# Nanobody design against killer suppression protein HigA

Target, killer suppression protein HigA from the FCB group: MKITYKNKKLEKSLTDDKELIKTYGELAKKIKQRVKELTEADSLLVISQLPALRLHPYKGNRIGEWSIDIKENWRIIFEIAQDPIPKQDGGGVNLLLITAIEVVSVEDPH

Starting nanobody (VHH), numbered sequentially rather than by an antibody scheme: DVQLVESGGGLVQPGGSLRLSCAASESISSFKYMAWYRQGPGEQRELVAVITSEGSAGYADSVKGRFTISRDNAKNMVYLLMSNLRPEDTAVYYCNRGSNGPWGQGTQVTVSS

Folding the sequences together gives this model.
């Protein structure tokens, strides 16, 4: 998929190997693997079928944000970078047509 | 691009089993994802199963516990073992790299008494 980043600092922390290691330490290898998995998948539908990633949308005050698991409680948070968002019959997101996302954070919600 | 040819479809009774094969024209060992899709009469194409280069697999809820995806990188083959088949599994089955195309001819599976 096409991957964009909310800001330059976040982009460097996820795409520059030195900054990745400096920022995330022992998680760096798994984070690099997750970013590669997102990049190499042609759609969000592929990601949704991988149990280890536990893809899900957020609700409430985080509506529009989506999450995948890195390791333990760590997550990559992103938004769909397509407007309008592709829908299927019945109004749900058409994951097969989601081909662009914007990463907004990497976080441990505790 | 790599050529992918589906085979192993046919007519089977409810409760029966089939194994679908996907033959690749070149090495699949570098492909992160291999997948099976299906399209039933008058339906949208759906992702049935995906397998990673590390051997991790994911399945649609409609086929969990009945279907098994596997890959043999040495033979450049991807398989879909289908068991306890139902009439709702009637479709043309396609393999690819987990993309929205291009699509091959597929292999027809018909589950009928």
């Amino acid at each position: 998929m096409k991957i964009t980043y909310k800001n330059k600092k976040l982009e460097k922390s996820l795409t520059d190997d030195k900054e990745l290691i400096k920022t995330y330490g022992e998680l760096a290898k798994k984070i690099k693997q997750r970013v590669k998995e997102l990049t190499e998948a042609d759609s969000l539908l592929v990601i949704s079928q991988l149990p280890a990633l536990r893809l899900h949308p957020y609700k409430g005050n985080r509506i529009g944000e989506w999450s995948i698991d890195i390791k333990e409680n760590w997550r990559i948070i992103f938004e769909i970078a397509q407007d309008p968002i592709p829908k299927q019959d019945g109004g749900g997101v058409n994951l097969l047509l989601i081909t662009a996302i914007e990463v907004v954070s990497v976080e441990d919600p505790h | 691009d790599v050529q992918l040819v589906e085979s192993g479809g046919g007519l089977v009774q409810p409760g029966g089993s089939l194994r679908l094969s996907c033959a690749a024209s070149e090495s699949i060992s570098s492909f992160k994802y291999m997948a099976w899709y299906r399209q039933g009469p008058g339906e949208q194409r759906e992702l049935v199963a995906v397998i990673t280069s590390e051997g991790s697999a994911g399945y649609a809820d409609s086929v969990k516990g009945r279907f098994t995806i596997s890959r043999d990188n040495a033979k450049n083959m991807v398989y879909l073992l289908m068991s306890n088949l139902r009439p709702e599994d009637t479709a043309v089955y396609y393999c690819n790299r987990g993309s929205n195309g291009p699509w091959g001819q597929g292999t027809q599976v018909t589950v009928s008494s």

All structures and binding effects described here were computed by a model, and none is an experimental result.

## 1. S99G

The first mutant changed S to G at position 99, in the binder's CDR3, and ranked worse than the starting design, which remained the template. The edit removed a hydroxyl and allowed the backbone more freedom. Neither sequence could be placed reliably on the target, so contacts could not explain the difference.

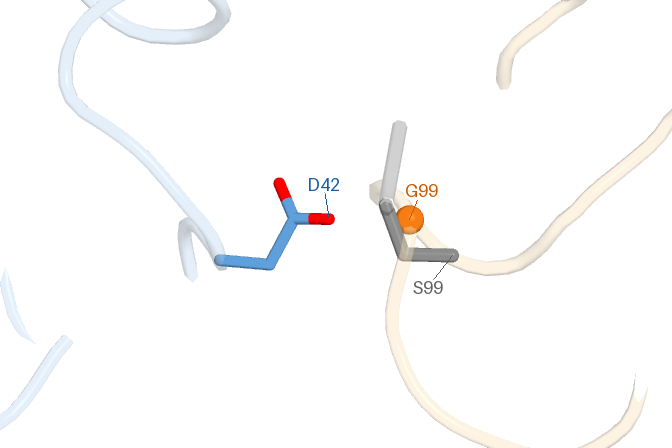
S to G at binder position 99 is shown with target D42, with the old side chain in gray, the new one in orange and target residues in blue. These views use one predicted model apiece and draw its polar contacts as dashes; some don't hold up in repeat predictions, and the text doesn't count them.

## 2. G98F

With G to F at position 98, also in CDR3, predicted affinity decreased. A large aromatic ring replaced a residue with no side chain, but the binding mode stayed uncertain and gave no structural reason for the loss. The template was unchanged.

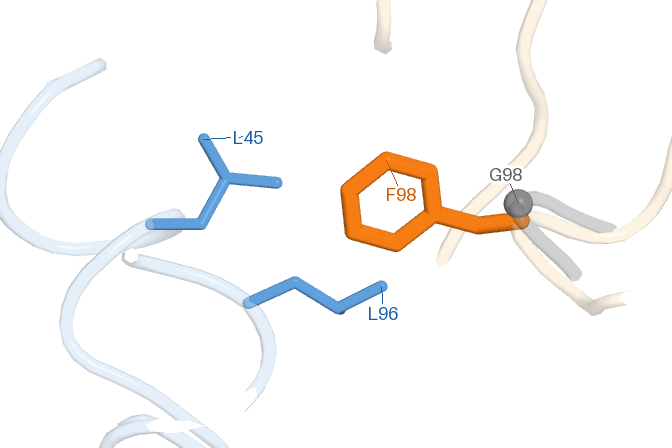
G to F at position 98 is shown with target L45 and L96, the old binder overlaid on the new pose.

## 3. S99N

Changing S to N at position 99 was expected to reduce affinity, and the edit was dropped. The amide kept this CDR3 position polar while adding some bulk. With no dependable model of the complex, the cause remained unclear.

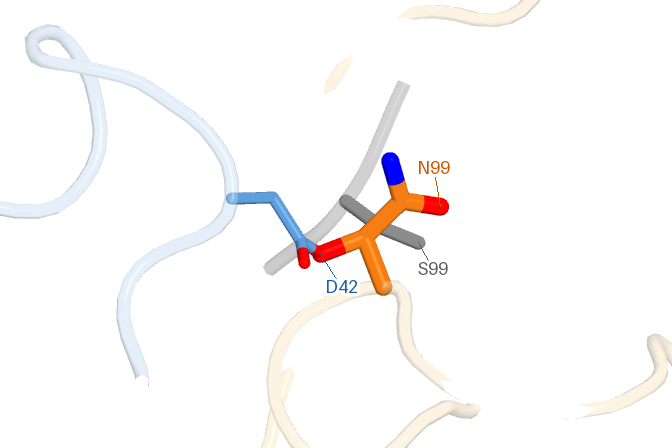
S to N at position 99 is shown with target D42.

## 4. K32R and G98K

This mutant combined K to R at position 32 in CDR1 with G to K at position 98, and was inferior by the score. The first edit preserved a positive charge and the second added one. The binder's placement remained unresolved, the loss could not be assigned to either edit, and neither was kept.

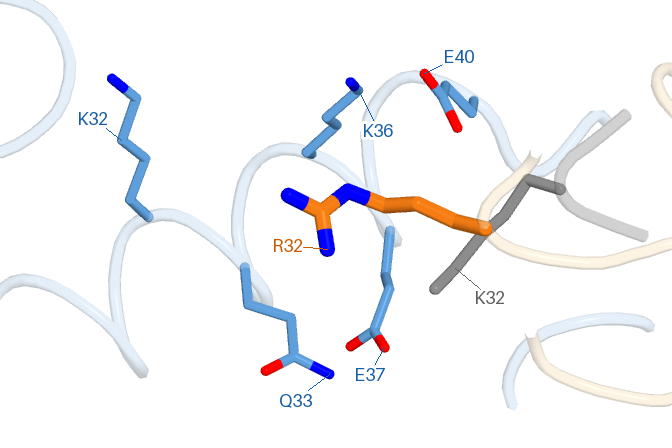
K to R at binder position 32 is shown with the target's K32, Q33, K36, E37 and E40.

## 5. K32N and G98W

K to N at position 32, together with G to W at position 98, gave a mutant expected to be a weaker binder. CDR1 lost a charge and CDR3 gained a bulky ring system, without a trustworthy binding mode emerging. The starting design stayed as the template.

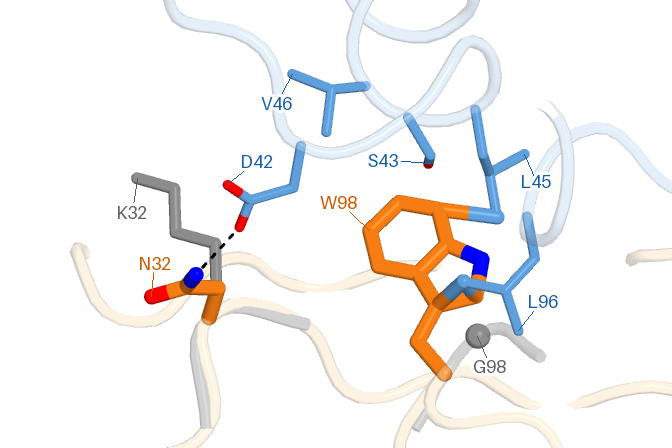
G to W at position 98 and K to N at position 32 are shown with target D42, S43, L45, V46 and L96, the old binder overlaid on the new pose.

## 6. K32N

On its own, K to N at position 32 left predicted affinity about the same. The model did now place the binder, with N32 resting against target E40, but the edit was not adopted. Its neutral result suggested that the lysine's charge was dispensable, and that W98 had been the likelier liability in the previous mutant.

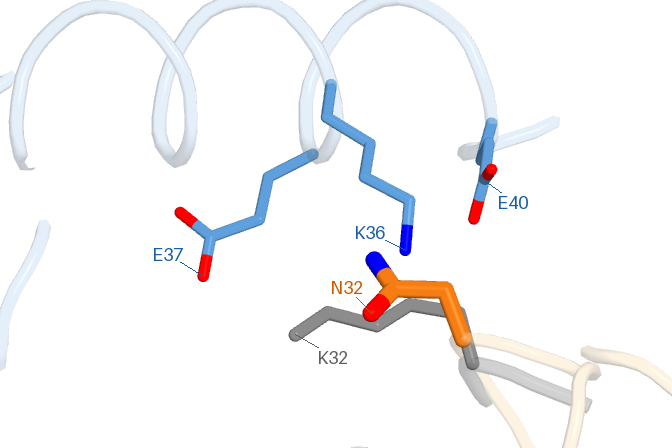
K to N at position 32 is shown with target K36, E37 and E40.

## 7. Y33R and G98E

Y to R at position 33 in CDR1 was paired with G to E at position 98, and the mutant ranked worse. Charged side chains replaced an aromatic ring and a glycine. The complex was too uncertain to reveal which edit mattered, and both were discarded.

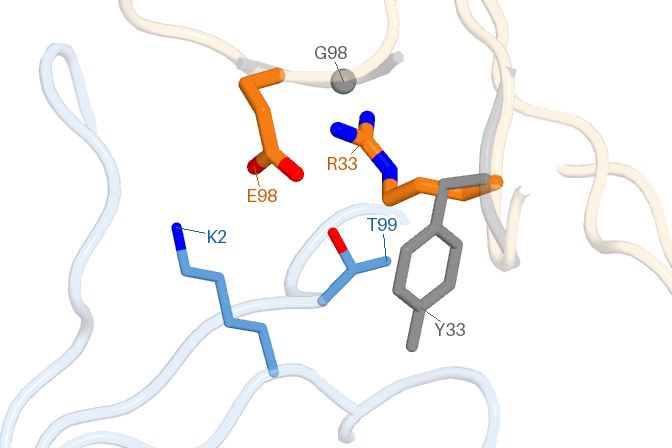
Y to R at position 33 and G to E at position 98 are shown with target K2 and T99, the old binder overlaid on the new pose.

## 8. Y59S and G98V

The next mutant carried Y to S at position 59 in CDR2 and G to V at position 98. It was expected to be a far stronger binder and became the template.

Where the starting design had lacked a defined binding mode, V98 now packed against target V46, and S59 lay in light contact with target Q49. Valine offered a compact hydrophobic partner for another valine, while removing the tyrosine ring may have let CDR2 approach more closely. Neither edit was tested alone, so the gain belonged to the pair.

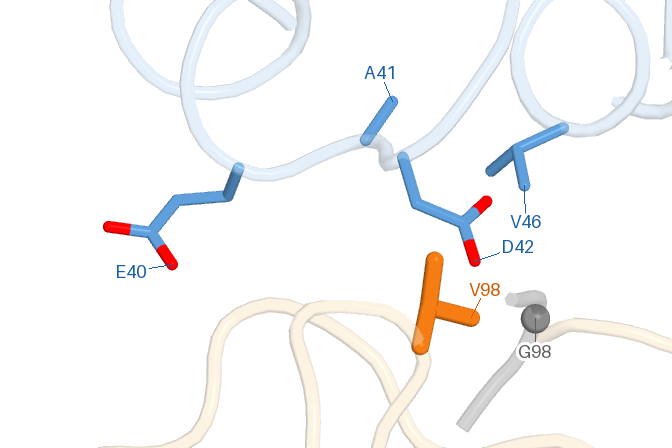
G to V at position 98 is shown with target E40, A41, D42 and V46.

## 9. G58Y

Predicted affinity decreased sharply with G to Y at position 58, in CDR2. In the template, G58 skimmed target Q49, L50 and P51, whereas the mutant could no longer be positioned with confidence. There was probably no room for a ring so close to the target, or the backbone needed glycine's conformational freedom. G58 was retained.

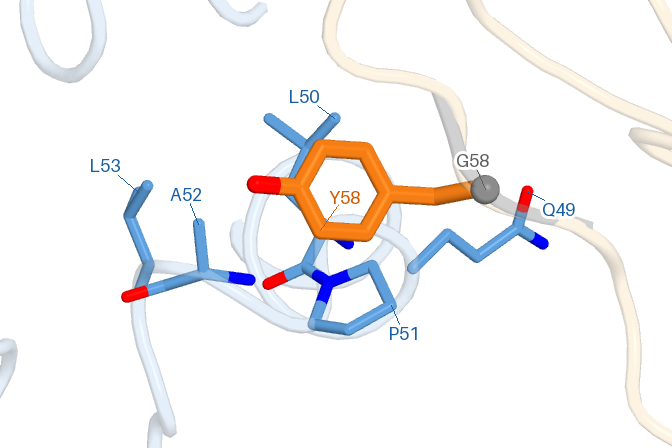
G to Y at position 58 is shown with target Q49, L50, P51, A52 and L53, the mutant overlaid on the earlier design's pose.

## 10. E54Y

The CDR2 edit E to Y at position 54 ranked far worse and was not kept. E54 had packed against target Q33, although it also sat near the like charge of target E37. Tyrosine removed that charge, yet the binding mode became uncertain. The glutamate's fit against the polar Q33 may have been worth more than any repulsion cost, or the ring may have been too bulky.

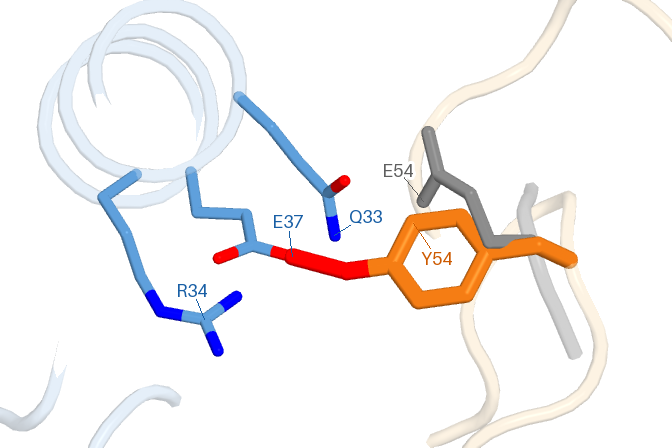
E to Y at position 54 is shown with target Q33, R34 and E37.

## 11. V98E

V to E at position 98 was expected to reduce affinity greatly, so valine stayed. The packing against target V46 gave way to a glancing contact between E98 and target D42, exchanging a hydrophobic pairing for an acid near another acid.

The rest of the interface shifted too. Binder K32 lost its packing on target K36 and E37, and binder Y33 lost its hydrogen bond to the E37 backbone. Y33 instead packed against and hydrogen-bonded to D42, while binder T52 formed a hydrogen bond to E37. These new contacts evidently did not compensate.

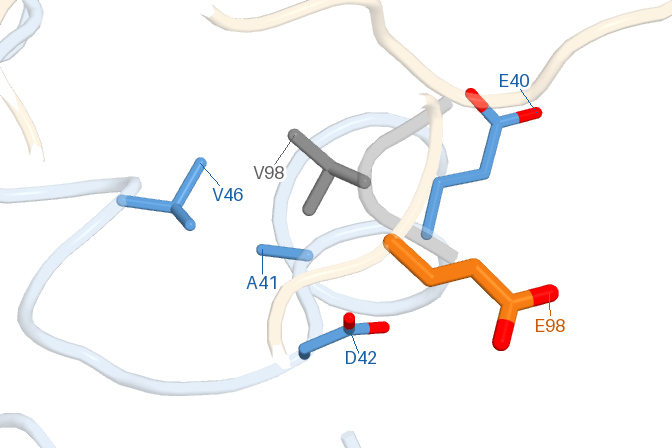
V to E at position 98 is shown with target E40, A41, D42 and V46.

## 12. S59T

With S to T at position 59, the mutant ranked about level with the template, which was left as it was. Threonine brushed target Q49 just as serine had. The position appeared to tolerate an extra methyl group without benefiting from it.

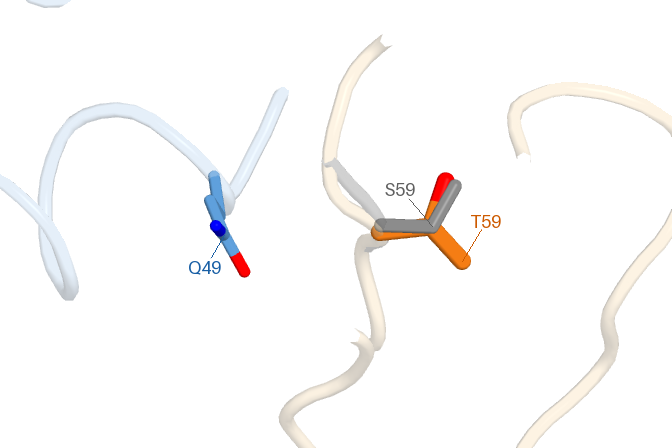
S to T at position 59 is shown with target Q49.

## 13. V50F

Changing V to F at position 50, in CDR2, gave a mutant expected to be a much weaker binder. The binder's V50 had packed against the target's L50, and with phenylalanine no reliable complex was found. Both side chains are hydrophobic, so size or shape was the likely problem. The edit was dropped.

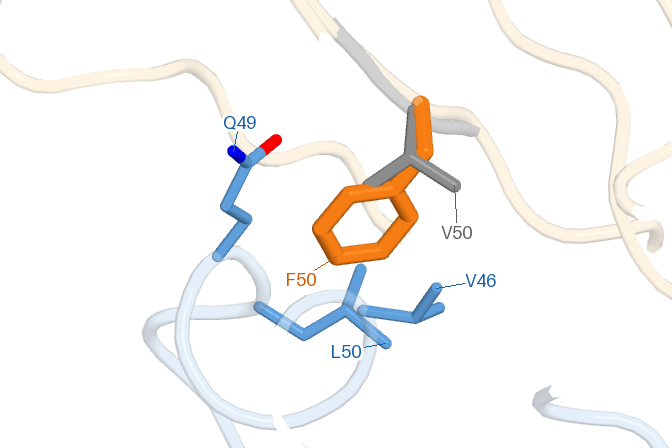
V to F at binder position 50 is shown with target V46, Q49 and L50, the mutant overlaid on the earlier design's pose.

## 14. G58F

G to F at position 58 was far inferior by the score and was set aside. The glycine's light contacts with target Q49, L50 and P51 gave way to an unresolved binding mode, as they had with tyrosine. The shared result pointed to the ring's bulk or the loss of glycine, rather than to tyrosine's hydroxyl.

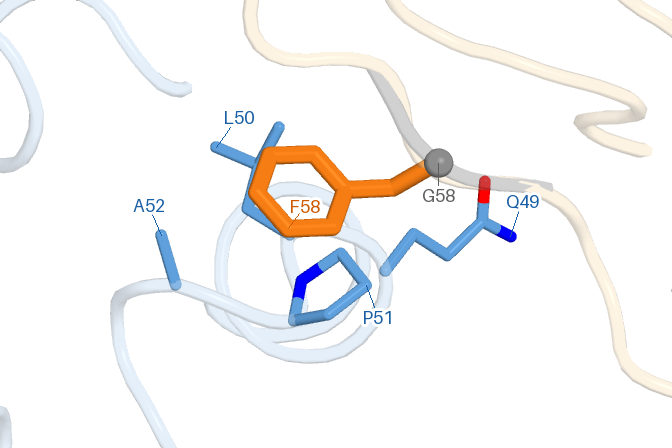
G to F at position 58 is shown with target Q49, L50, P51 and A52, the mutant overlaid on the earlier design's pose.

## 15. V50I

For V to I at position 50, predicted affinity decreased steeply. Isoleucine is only one carbon larger than valine, yet the well-defined complex, with binder V50 against target L50, was lost. Together with the phenylalanine result, this suggested a snug fit with little spare room. V50 stayed in the template.

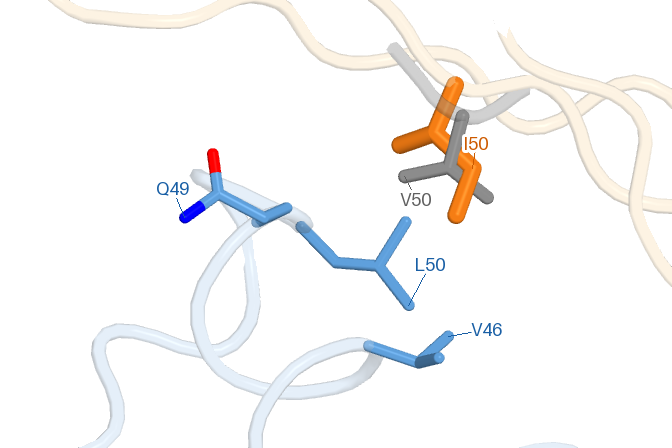
V to I at binder position 50 is shown with target V46, Q49 and L50.

## 16. S56N

S to N at position 56, in CDR2, was expected to enhance affinity, and this mutant became the template. S56 had grazed target L50 and A52. N56 still grazed L50, but reached toward target Q33 and E37 in place of A52. A longer amide side chain plausibly suited these polar neighbors, although the contacts were too light to explain the gain fully.

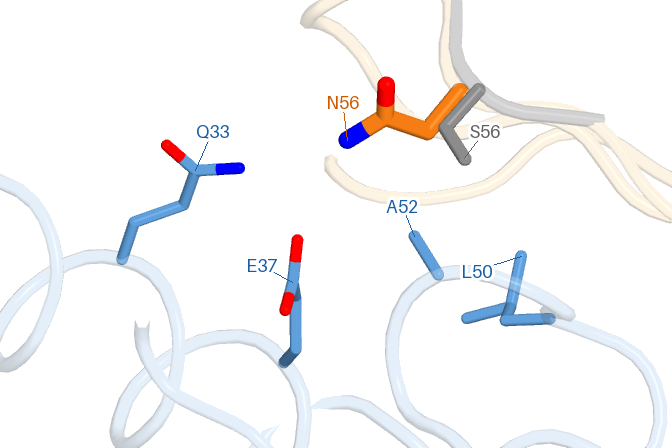
S to N at position 56 is shown with target Q33, E37, L50 and A52.

## 17. S59K

The mutant with S to K at position 59 ranked far worse, leaving the template unchanged. Lysine made only the same marginal contact with target Q49, while binder V50 lost its packing against target L50. The long, charged side chain may have disturbed how CDR2 sat on the target, in a place where the small serine and threonine both fitted.

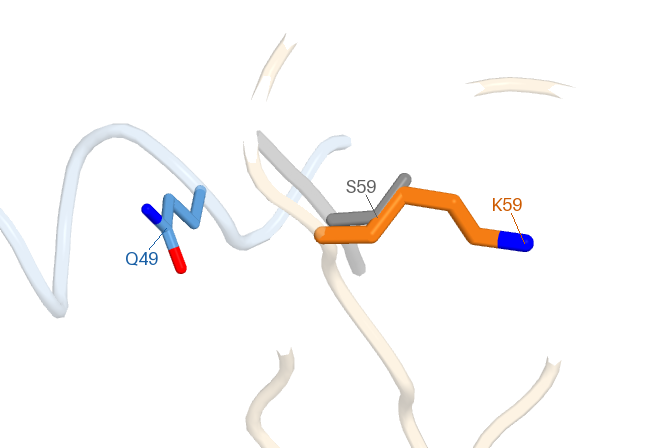
S to K at position 59 is shown with target Q49.

## 18. K32F

Predicted affinity increased with K to F at position 32, and the edit was carried into the template. F32 packed against the same target residues as the lysine had: K36, E37 and E40. The ring may have covered the aliphatic parts of those side chains better, without placing a positive charge beside K36.

CDR2 also adjusted. Binder E54 gained a hydrogen bond to target Q33 and no longer sat close to the charge of target E37. Binder N56 hydrogen-bonded to E37, and the backbone of binder S59 bonded to the backbone of target Q49. Binder T52 lost its packing on target L50, but the new polar contacts may have outweighed that.

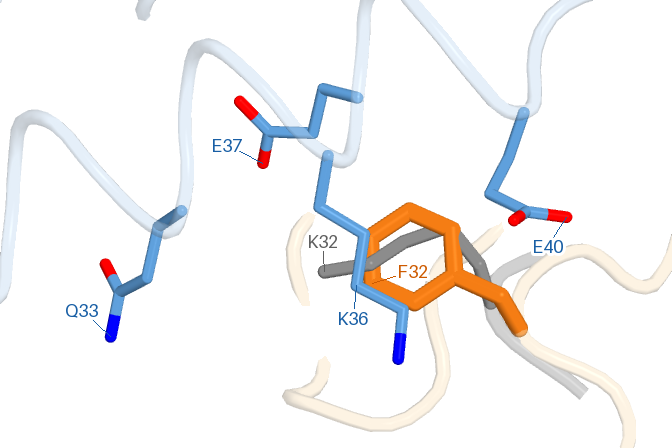
K to F at position 32 is shown with target Q33, K36, E37 and E40.

## 19. V98D

V to D at position 98 gave a mutant expected to be a weaker binder, and it was not adopted. In this template V98 packed against target D42, which D98 only grazed. Binder S99 gained hydrogen bonds to D42 through its backbone and side chain, apparently without making up the loss. As with glutamate, poorer packing and a negative charge near D42 were the likely costs.

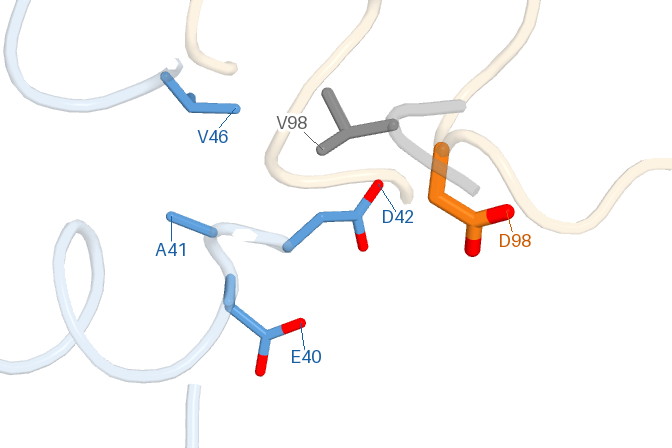
V to D at position 98 is shown with target E40, A41, D42 and V46.

## Final design and what the target favors

The best design was mutant 18, which carried K to F at position 32, S to N at position 56, Y to S at position 59 and G to V at position 98. It ranked far better than the starting nanobody and had a confidently predicted interface.

Final sequence: DVQLVESGGGLVQPGGSLRLSCAASESISSFFYMAWYRQGPGEQRELVAVITSEGNAGSADSVKGRFTISRDNAKNMVYLLMSNLRPEDTAVYYCNRVSNGPWGQGTQVTVSS

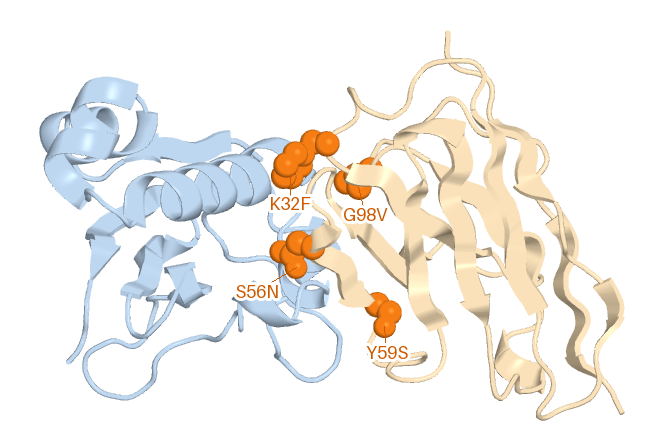
The whole final complex is shown with the target in pale blue, the binder in pale orange and the side chains that differ from the start as orange spheres.

The predictions favored aromatic side chains in CDR1 against the target's helical surface. Binder F32 covered target K36, E37 and E40. Binder Y33 packed against target E37, E40, A41, V46 and L50 and hydrogen-bonded to the E37 backbone. Aliphatic binder residues supplied further packing: V50 against target L50, V98 against target D42, and framework L47 against target V46 and Q49, with a backbone hydrogen bond to Q49.

Elsewhere in CDR2, the predictions favored polar side chains, with E54 bonding to target Q33 and N56 to target E37. Position 59 bonded to target Q49 through its backbone and seemed best suited to a small residue such as serine or threonine, while position 58 did best as glycine.

The edits to avoid, by these predictions, were enlarging V50, placing an aromatic ring at binder position 54 or 58, putting lysine at 59, and putting an acid at 98 near target D42. Designs with a large aromatic residue at 98 also ranked worse, leaving compact, uncharged valine as the favored choice there.